Interviewer: We're discussing a minibinder of 81 residues. Its target is an LRAT domain-containing protein from Acinetobacter wuhouensis, and the stretch shown may be one domain of it. The target reads: MLDHVTLKAGSALKHSLKDKVKPRVGSVVFCRLGLNQVEHTGIYVGYNKIIHLEGDGHVRTVSPEVFLARLGGFNKITAHSIYVACKNGKPIHSSKAAMKAKIYGAHKTNYALFSNNCHKFSSGCVTGNRDNKDSFFSLLESTLKQNHYGLTEWKIWDL
Interviewer: And the starting design reads: DKEYQKKVNRSMVAQTILMVLQQRAIKNGGKAADAFGIDLSKLTYADFTPEELAEARKLFPDFQKAFDAYLEEQRQEQQQQ

Modelled complex:
């Protein structure tokens, strides 16, 4: 009985962990901001860090906790998830996207072409096109599916 | 698919409104993040200045049509409670 229960509990835990992923360097990630009303994207760059363009026009390197937005303070923590761009169940790796995120993050004024838009920033990192038109999440998604990036689904980040 | 198109429209309208509210917050000496606490389902045209609506249309050219559809969806959802 104890071994049966232990095996069943262990199987459930393994299945739960397999339903979530950890990002790889260059994975596009997103969370929802506010009252879960708007998608916000960034680039995972390794070492538990995300580079993203914030609404004030600054490109910042942040932890996943900071990326999840600080609205609500002590109440924000568990209501939101970070989603990771995946291809056929596996997080997408892109050294190009991570390198571009770091380069574009050096100077806000050098990247005014992103029009203070996080999705245009994320698309620019993946595609290399600083003049892209991916100003909305749905447009970015389409680009990520059609590009060599190969997006097929989003999975929750196993923080 | 009609449900997918409604989801996309809702997302685009919400993003546009949030961007306008973030600009408002910064202009008023606050932070962009101050807009995150606002329940967008409570907003109508009366909550925006003409300049803000012009900015929304610059960000999203079909904003007026999209916002009209968004408001109708919000009204219907509230009536189903």
């Amino acid at each position: 009985m104890l071994d049966h229960v232990t095996l069943k509990a262990g199987s459930a835990l393994k299945h739960s962990l397999k339903d979530k992923v950890k990002p790889r360097v260059g994975s596009v990630v997103f969370c929802r901001l506010g009252l879960n009303q708007v998608e916000h994207t960034g680039i995972y760059v390794g070492y538990n860090k995300i580079i993203h363009l914030e609404g004030d026009g600054h490109v910042r390197t942040v932890s996943p906790e900071v990326f999840l937005a600080r609205l609500g303070g002590f109440n924000k923590i568990t209501a939101h998830s970070i989603y990771v761009a995946c291809k056929n169940g596996k997080p997408i790796h892109s050294s190009k996207a991570a390198m571009k995120a770091k380069i574009y993050g050096a100077h806000k004024t050098n990247y005014a072409l992103f029009s203070n838009n996080c999705h245009k920033f994320s698309s620019g990192c993946v595609t290399g096109n600083r003049d892209n038109k991916d100003s909305f999440f749905s447009l970015l998604e389409s680009t990520l599916k059609q590009n060599h990036y190969g997006l097929t689904e989003w999975k929750i980040w196993d923080l | 698919d009609k449900e997918y198109q409604k989801k996309v429209n809702r997302s685009m309208v919400a993003q546009t409104i949030l961007m306008v509210l973030q600009q408002r917050a910064i202009k008023n000496g606050g932070k962009a993040a101050d807009a995150f606490g606002i329940d967008l389902s409570k907003l109508t045209y009366a909550d925006f200045t003409p300049e803000e609506l012009a900015e929304a249309r610059k960000l999203f050219p079909d904003f007026q049509k999209a916002f009209d559809a968004y408001l109708e969806e919000q009204r219907q959802e509230q009536q189903q409670q």
Interviewer: How does that design sit?

Designer: Everything here, structures and binding effects alike, is inferred by computation; none of it is observed. In the model, the binder's helix 1 lies along the target's strand residues V38 and E39 and reaches its F136 and S138. Binder Q15 is the busiest residue there: it rests against target V38 and F136 and hydrogen-bonds to H119 and the backbone of S135. On helix 2, binder F36 sits against target L33 and L71, while A32 lies against G55. In the loop after that helix, binder D39 and L40 meet target L35 and Q37. Farther along, loop residue F60 covers F136.

Interviewer: The first mutant pairs A14L on helix 1 with A33G on helix 2. A14 only grazes target Q37 and V38, and A33 only grazes L71. Does the pair sacrifice predicted binding strength?

Designer: No, predicted strength improves, and this mutant becomes the best design so far. L14 still makes only light contact, now with target N36 and V38, and G33 has no steady contact. Nearby, the backbones of binder I38 and S41 gain hydrogen bonds to N36, and L40 settles against it. Those gains may explain the result, but the two mutations can't be separated.

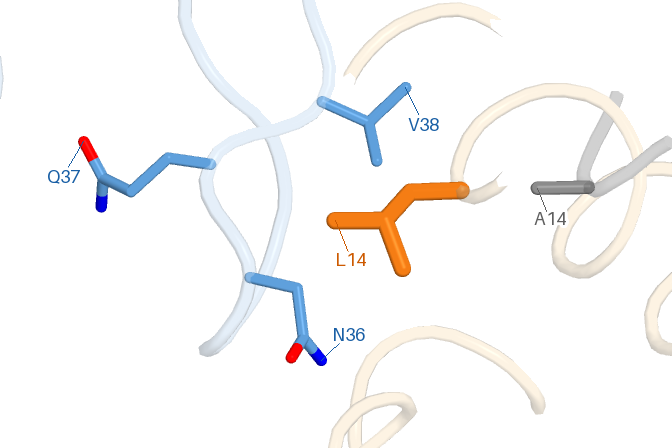
Close-up of A14L, with the old side chain in gray, the new one in orange and target residues N36, Q37 and V38 in blue. The close-ups each come from a single predicted structure, whose polar contacts are dashed; the text goes by what most predictions agree on, which may be fewer bonds.

Interviewer: Next come two loop mutations, D39H and F60Y. D39 lightly touches target L35 and N36, and F60 rests against F136. Is that a gain, a loss or neutral for predicted binding?

Designer: A loss, and a large one by prediction, so the best design so far stays as it was. H39 gains a hydrogen bond to target N36, and Y60 keeps its place against F136. The contacts don't explain the drop, nor do they show which mutation causes it.

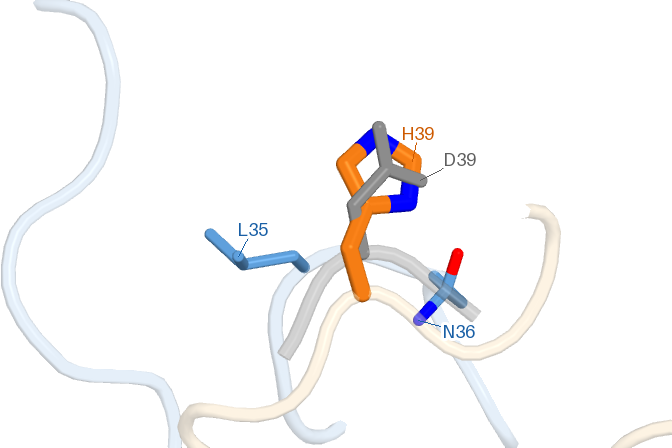
Close-up of D39H beside target residues L35 and N36.

Interviewer: Now A32T alone, on helix 2, where A32 lies against target G55. Would this mutant be a stronger or a weaker candidate?

Designer: Neither; the predictions rate it about equal, and it isn't carried forward. T32 reaches both G55 and D56 of the target, but the whole pose shifts. Binder L14 gains contact with Q37 and V38, while F36 loses L33 and the I38 backbone loses its hydrogen bond to N36. Perhaps the gains and losses cancel.

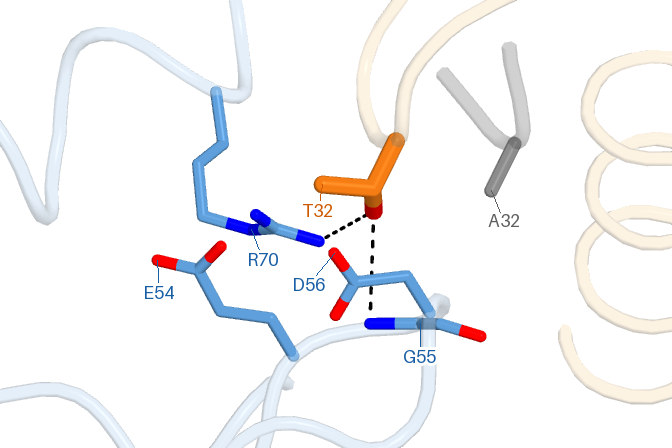
Close-up of A32T near target residues E54, G55, D56 and R70.

Interviewer: F36Y is also on helix 2. F36 sits against target L33 and L71. What's the predicted verdict?

Designer: Favorable: stronger predicted binding, and a new best design so far. Y36 keeps both contacts, although the S41 backbone loses its hydrogen bond to target N36. Tyrosine retains the aromatic ring and adds a polar hydroxyl, which may suit this spot, but no new contact accounts for the gain.

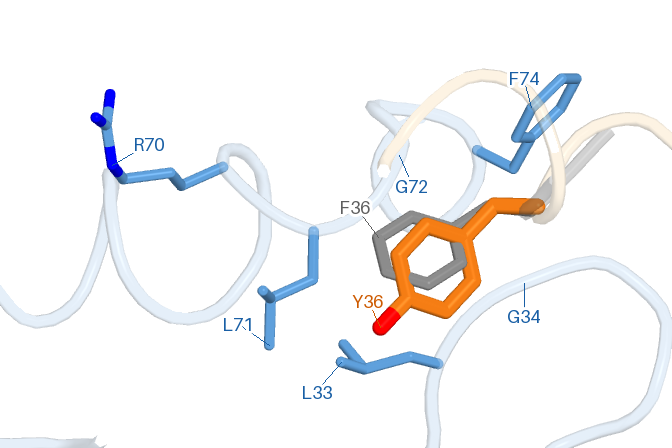
Close-up of F36Y among target residues L33, G34, R70, L71, G72 and F74.

Interviewer: The next mutant changes the busy Q15, with its packing and hydrogen bonds, to F15. It also carries I38V in the loop, where the I38 backbone bonds to target N36. Do Q15F and I38V sacrifice predicted strength?

Designer: No, predicted strength is roughly preserved, and the best design so far stands. F15 gives up the hydrogen bonds to H119 and S135 but spreads over target V38, N117, C118, H119 and F136. V38 of the binder only grazes target Q37, and the pose shifts. The aromatic packing may make up for the lost polar contacts.

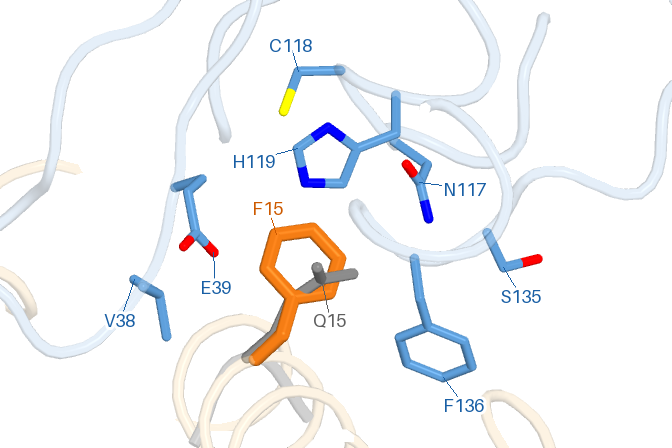
Close-up of Q15F with target residues V38, E39, N117, C118, H119, S135 and F136.

Interviewer: Then D39L and S41N, both in the loop. D39 lightly touches target L35 and N36, and S41 lightly touches N36. Gain, loss or neutral, by prediction?

Designer: Loss, again predicted to be large, so nothing carries forward. The L39 backbone bonds to target N36, and N41 still only grazes that residue. But the pose shifts: binder V8 leaves S138, and Q15 loses V38 and its bond to the S135 backbone. Those helix 1 losses may matter more than the loop gain, though neither mutation can be blamed alone.

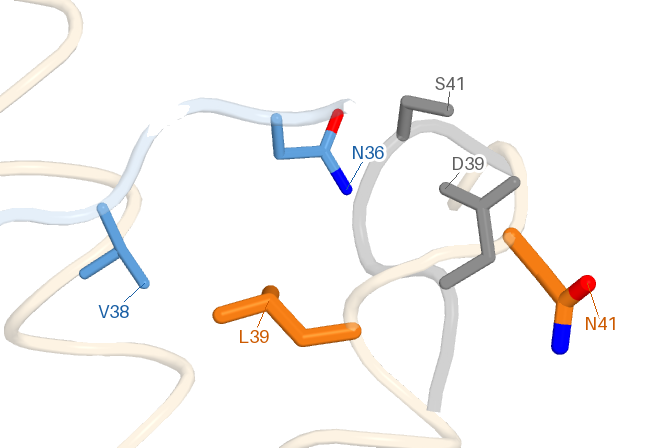
Close-up of D39L and S41N near target residues N36 and V38, with the old binder laid onto the new pose.

Interviewer: How about L18W with I38L? L18 rests against target V38, and the I38 backbone bonds to N36. Is this a stronger or a weaker candidate?

Designer: Weaker, according to the predictions, and the best design so far is unchanged. W18 covers both L33 and V38 of the target, while L38 makes only slight contact with L35 and Q37. As the pose shifts, binder I26 loses D56 and Y36 loses L33. The bulk of tryptophan may crowd its neighbors, but I38L could contribute too.

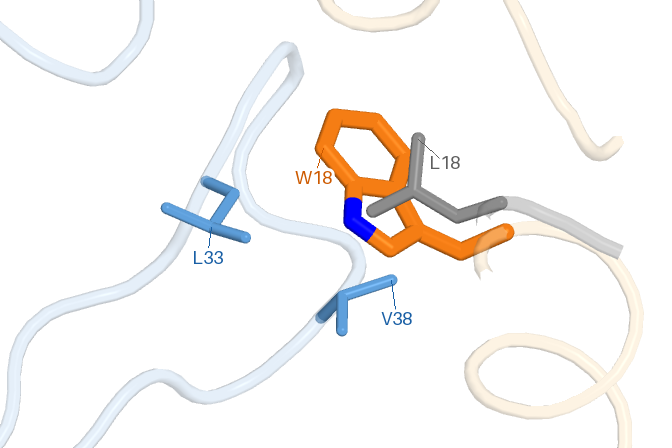
Close-up of L18W beside target residues L33 and V38.

Interviewer: M12Q and A32E come together. M12 sits against target F136, and A32 against G55 and D56. What's the verdict on predicted binding?

Designer: Unfavorable: weaker predicted binding, and not carried forward. Q12 stays against F136. E32 forms a salt bridge with target R70 and hydrogen-bonds to the backbones of G55 and D56, yet it lies close to the acidic E54 and D56. That repulsion may outweigh the new bonds, though M12Q may share the cost.

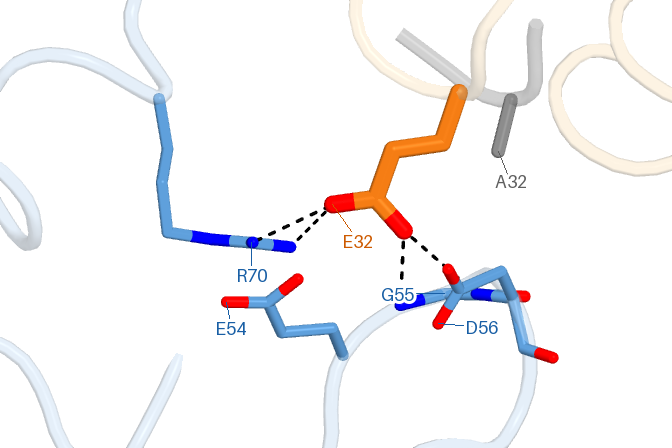
Close-up of A32E with target residues E54, G55, D56 and R70.

Interviewer: A single mutation now: I26H on helix 1. I26 rests against target D56. Does it sacrifice predicted strength?

Designer: Yes, predicted strength is sacrificed, so the best design so far keeps I26. H26 has no steady contact with the target, and binder A32 loses its own contact with D56. The more polar histidine seems a poor replacement for isoleucine's greasy packing here.

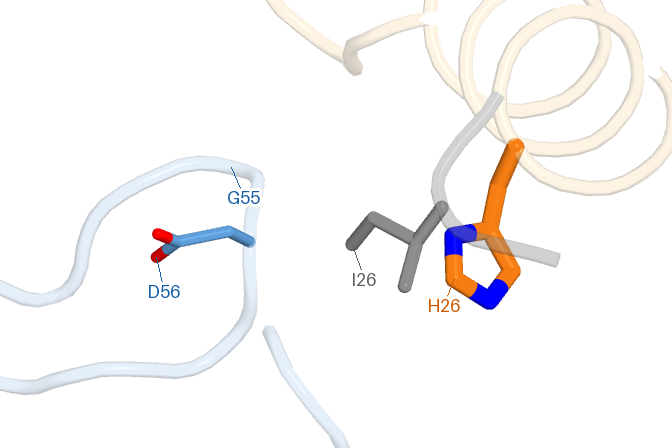
Close-up of I26H near target residues G55 and D56.

Interviewer: Next, A32V and Y36Q on helix 2. A32 sits against target G55 and D56, and Y36 against L33 and L71. Would you label the pair gain, loss or neutral?

Designer: Loss, by prediction, and the best design so far holds. V32 keeps both of A32's contacts. Q36 hydrogen-bonds to the backbone of target R70 but leaves L33 and L71. Losing the aromatic ring is a likely reason, although A32V isn't cleared by this result.

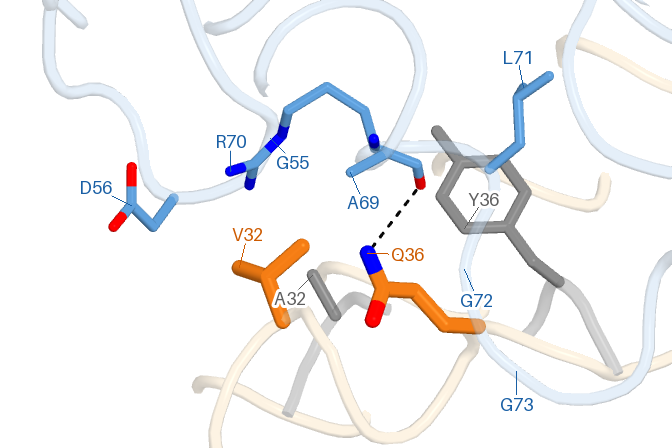
Close-up of Y36Q and A32V with target residues G55, D56, A69, R70, L71, G72 and G73.

Interviewer: M19Y comes with Y36N. M19 lightly touches target S115, N116 and N117, while Y36 covers L33 and L71. Stronger or weaker candidate?

Designer: Weaker, the predictions say, so it goes no further. Y19 settles against N116. N36 of the binder keeps L33 and L71, and adds a backbone-to-backbone hydrogen bond with target G34 and a side-chain bond to the R70 backbone. The list looks richer, yet the prediction falls. Asparagine's lack of an aromatic ring may be part of it, as may M19Y or the shifted pose.

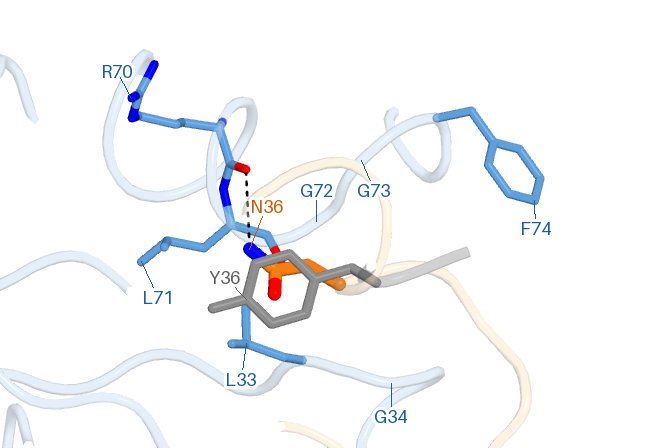
Close-up of Y36N among target residues L33, G34, R70, L71, G72, G73 and F74.

Interviewer: S11E and Y36A are next. S11 hydrogen-bonds to target E39, and Y36 rests against L33 and L71. What's the predicted verdict?

Designer: Unfavorable: much weaker predicted binding, and the best design so far remains. E11 bonds to S138 and to the backbones of F137 and S138, but its negative charge lies near that of target E39. A36 keeps L71, loses L33 and shares a backbone-to-backbone bond with G34. Charge repulsion and the missing ring are both plausible causes, and this mutant can't divide them.

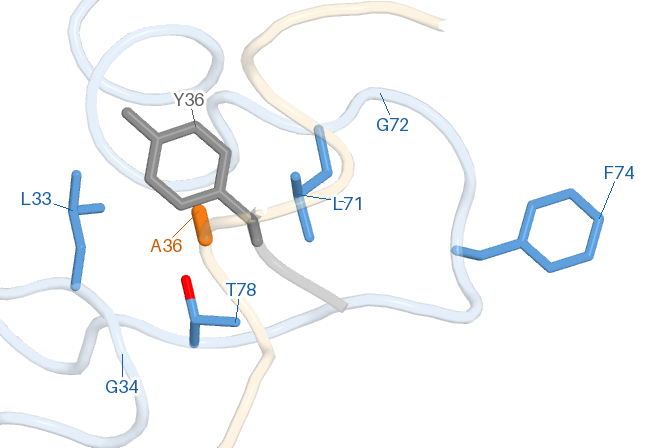
Close-up of Y36A with target residues L33, G34, L71, G72, F74 and T78.

Interviewer: L14I is a small change on helix 1. L14 only grazes target N36 and V38. Does I14 sacrifice predicted strength?

Designer: Yes, a large amount of predicted strength is lost, so L14 stays. I14 itself makes similarly light contact, with target Q37 and V38. Around it, Q15 trades its bond to H119 for one to the F137 backbone, and both I26 and A32 lose D56. Those losses may contribute, but they hardly explain so large a drop.

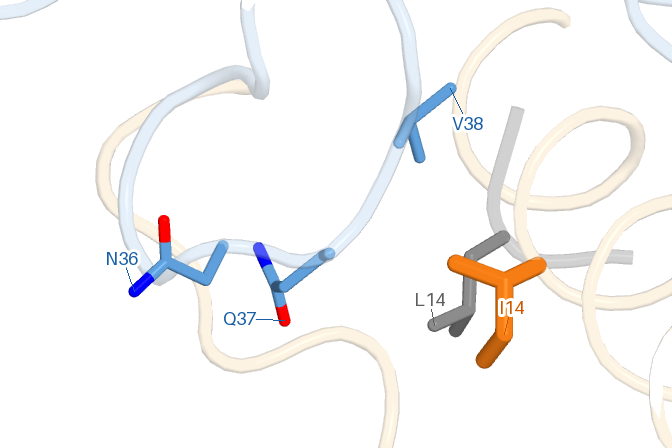
Close-up of L14I near target residues N36, Q37 and V38.

Interviewer: I38E puts a charge in the loop, where the I38 backbone bonds to target N36. Gain, loss or neutral for predicted binding?

Designer: Neutral, by prediction, and it isn't adopted. E38 lightly touches L35 and Q37 of the target, without the backbone bond. The side chain at this position has little steady contact to lose, which may be why a charge is tolerated.

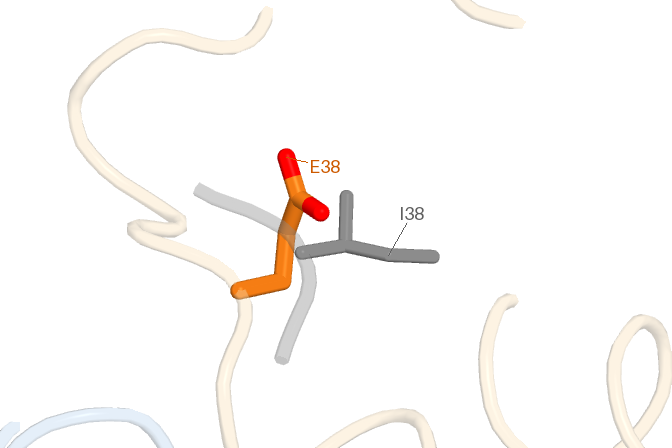
Close-up of I38E, with no target residue close enough to be drawn.

Interviewer: Then V8S with Y36W. V8 sits against target S138, and Y36 against L33 and L71. Would this be a stronger or a weaker candidate?

Designer: Much weaker, by prediction, and the best design so far is untouched. S8 only skims S138. W36 covers target L33, V38 and R70 but leaves L71, and binder A32 loses D56. Tryptophan is aromatic but larger, so it may fit poorly here; the loss of V8's greasy contact may also count.

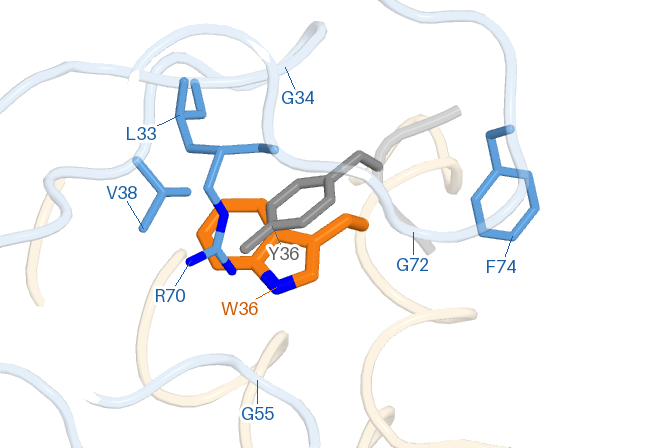
Close-up of Y36W with target residues L33, G34, V38, G55, R70, G72 and F74.

Interviewer: Back to position 14 with L14P, replacing a leucine that grazes target N36 and V38. What's the predicted verdict?

Designer: Unfavorable: far weaker predicted binding, so L14 stays again. P14 lightly touches Q37 and V38, but the pose shifts: S11 loses E39, I26 loses D56 and A32 loses G55. Proline fits badly inside a helix, which probably disturbs the neighbors.

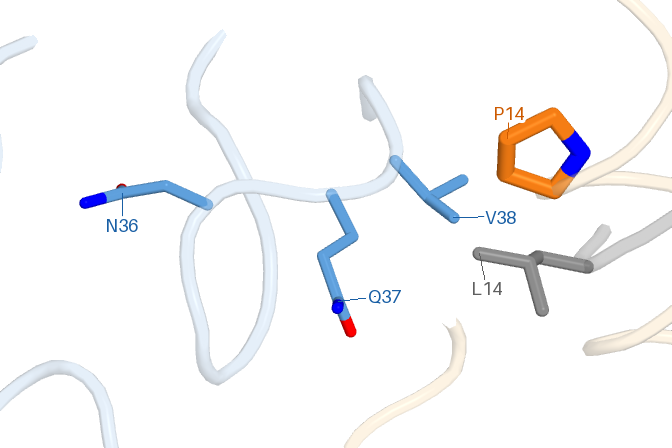
Close-up of L14P near target residues N36, Q37 and V38.

Interviewer: M12K and L40F arrive together. M12 rests against target F136; L40 rests against N36 and bonds to it through its backbone. Is predicted strength sacrificed?

Designer: No, predicted strength improves, and this becomes the best design so far. K12 keeps F136, and F40 keeps both the packing and the backbone bond to N36. With the same contacts listed before and after, the gain is unexplained, and neither mutation earns sole credit.

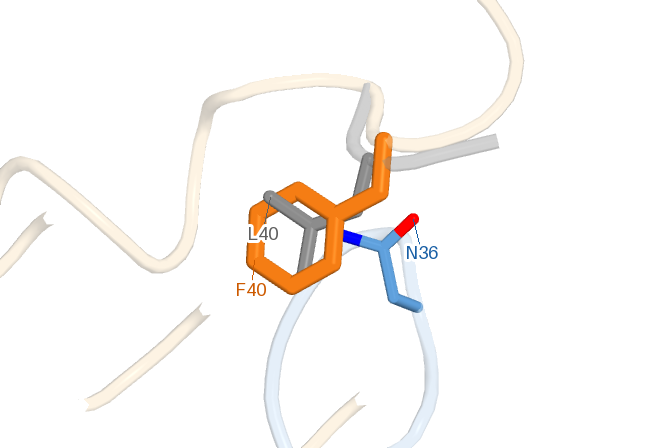
Close-up of L40F beside target residue N36.

Interviewer: On that design, D39W replaces a residue that lightly touches target L35 and N36. Gain, loss or neutral?

Designer: Neutral, as predicted, so D39 stays. W39 rests more firmly against L35, but the extra aromatic surface seems to bring no net benefit.

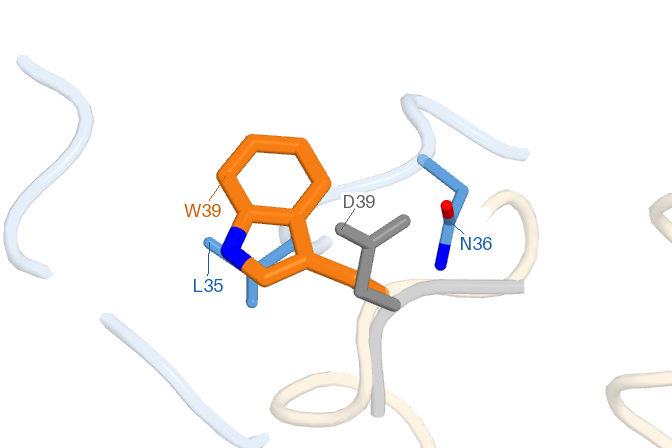
Close-up of D39W with target residues L35 and N36.

Interviewer: Where does that leave the overall best?

Designer: It is the M12K and L40F mutant, which also carries A14L, A33G and F36Y. It is predicted to be far better than the start, with a confidently modelled interface. Its sequence reads: DKEYQKKVNRSKVLQTILMVLQQRAIKNGGKAGDAYGIDFSKLTYADFTPEELAEARKLFPDFQKAFDAYLEEQRQEQQQQ

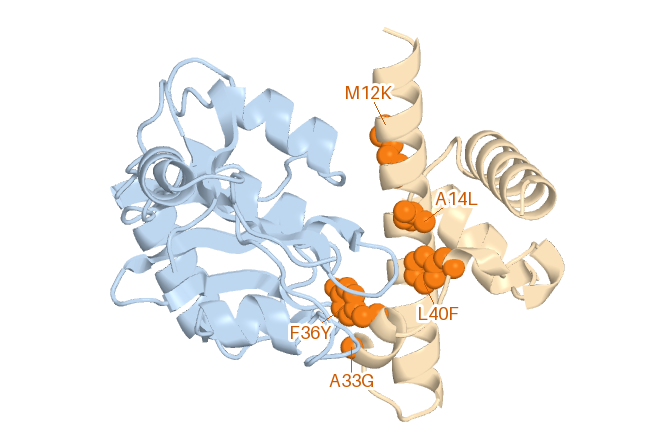
The whole final complex, with the target in pale blue, the binder in pale orange and the side chains that differ from the start as orange spheres.

Interviewer: So what does this target want from a binder?

Designer: The predictions favor a tyrosine at binder position 36, against target L33 and L71. It beats phenylalanine directly, and every mutant with Q, N, A or W there ranks lower, though each carries a second mutation. Position 26 wants a greasy side chain near D56, not histidine. Position 14 favors leucine over isoleucine or proline, despite its light contact. At 32, small residues suit G55 and D56: alanine and threonine come out level, while glutamate, tested alongside M12Q, brings a negative charge near E54 and D56.

On helix 1, Q15 links V38, F136, H119 and S135, though phenylalanine holds level when paired with I38V. Keep S11 near E39 and be wary of an acid there, and keep V8 against S138; both cautions come from paired mutants. Lysine at 12 and phenylalanine at 40 are favored as a pair, facing F136 and N36. Position 38 tolerates glutamate, and 39 tolerates tryptophan, but the pairs containing D39H or D39L fare badly. Above all, avoid judging a mutation by its contact count: several mutants gain bonds and are still predicted to bind less well.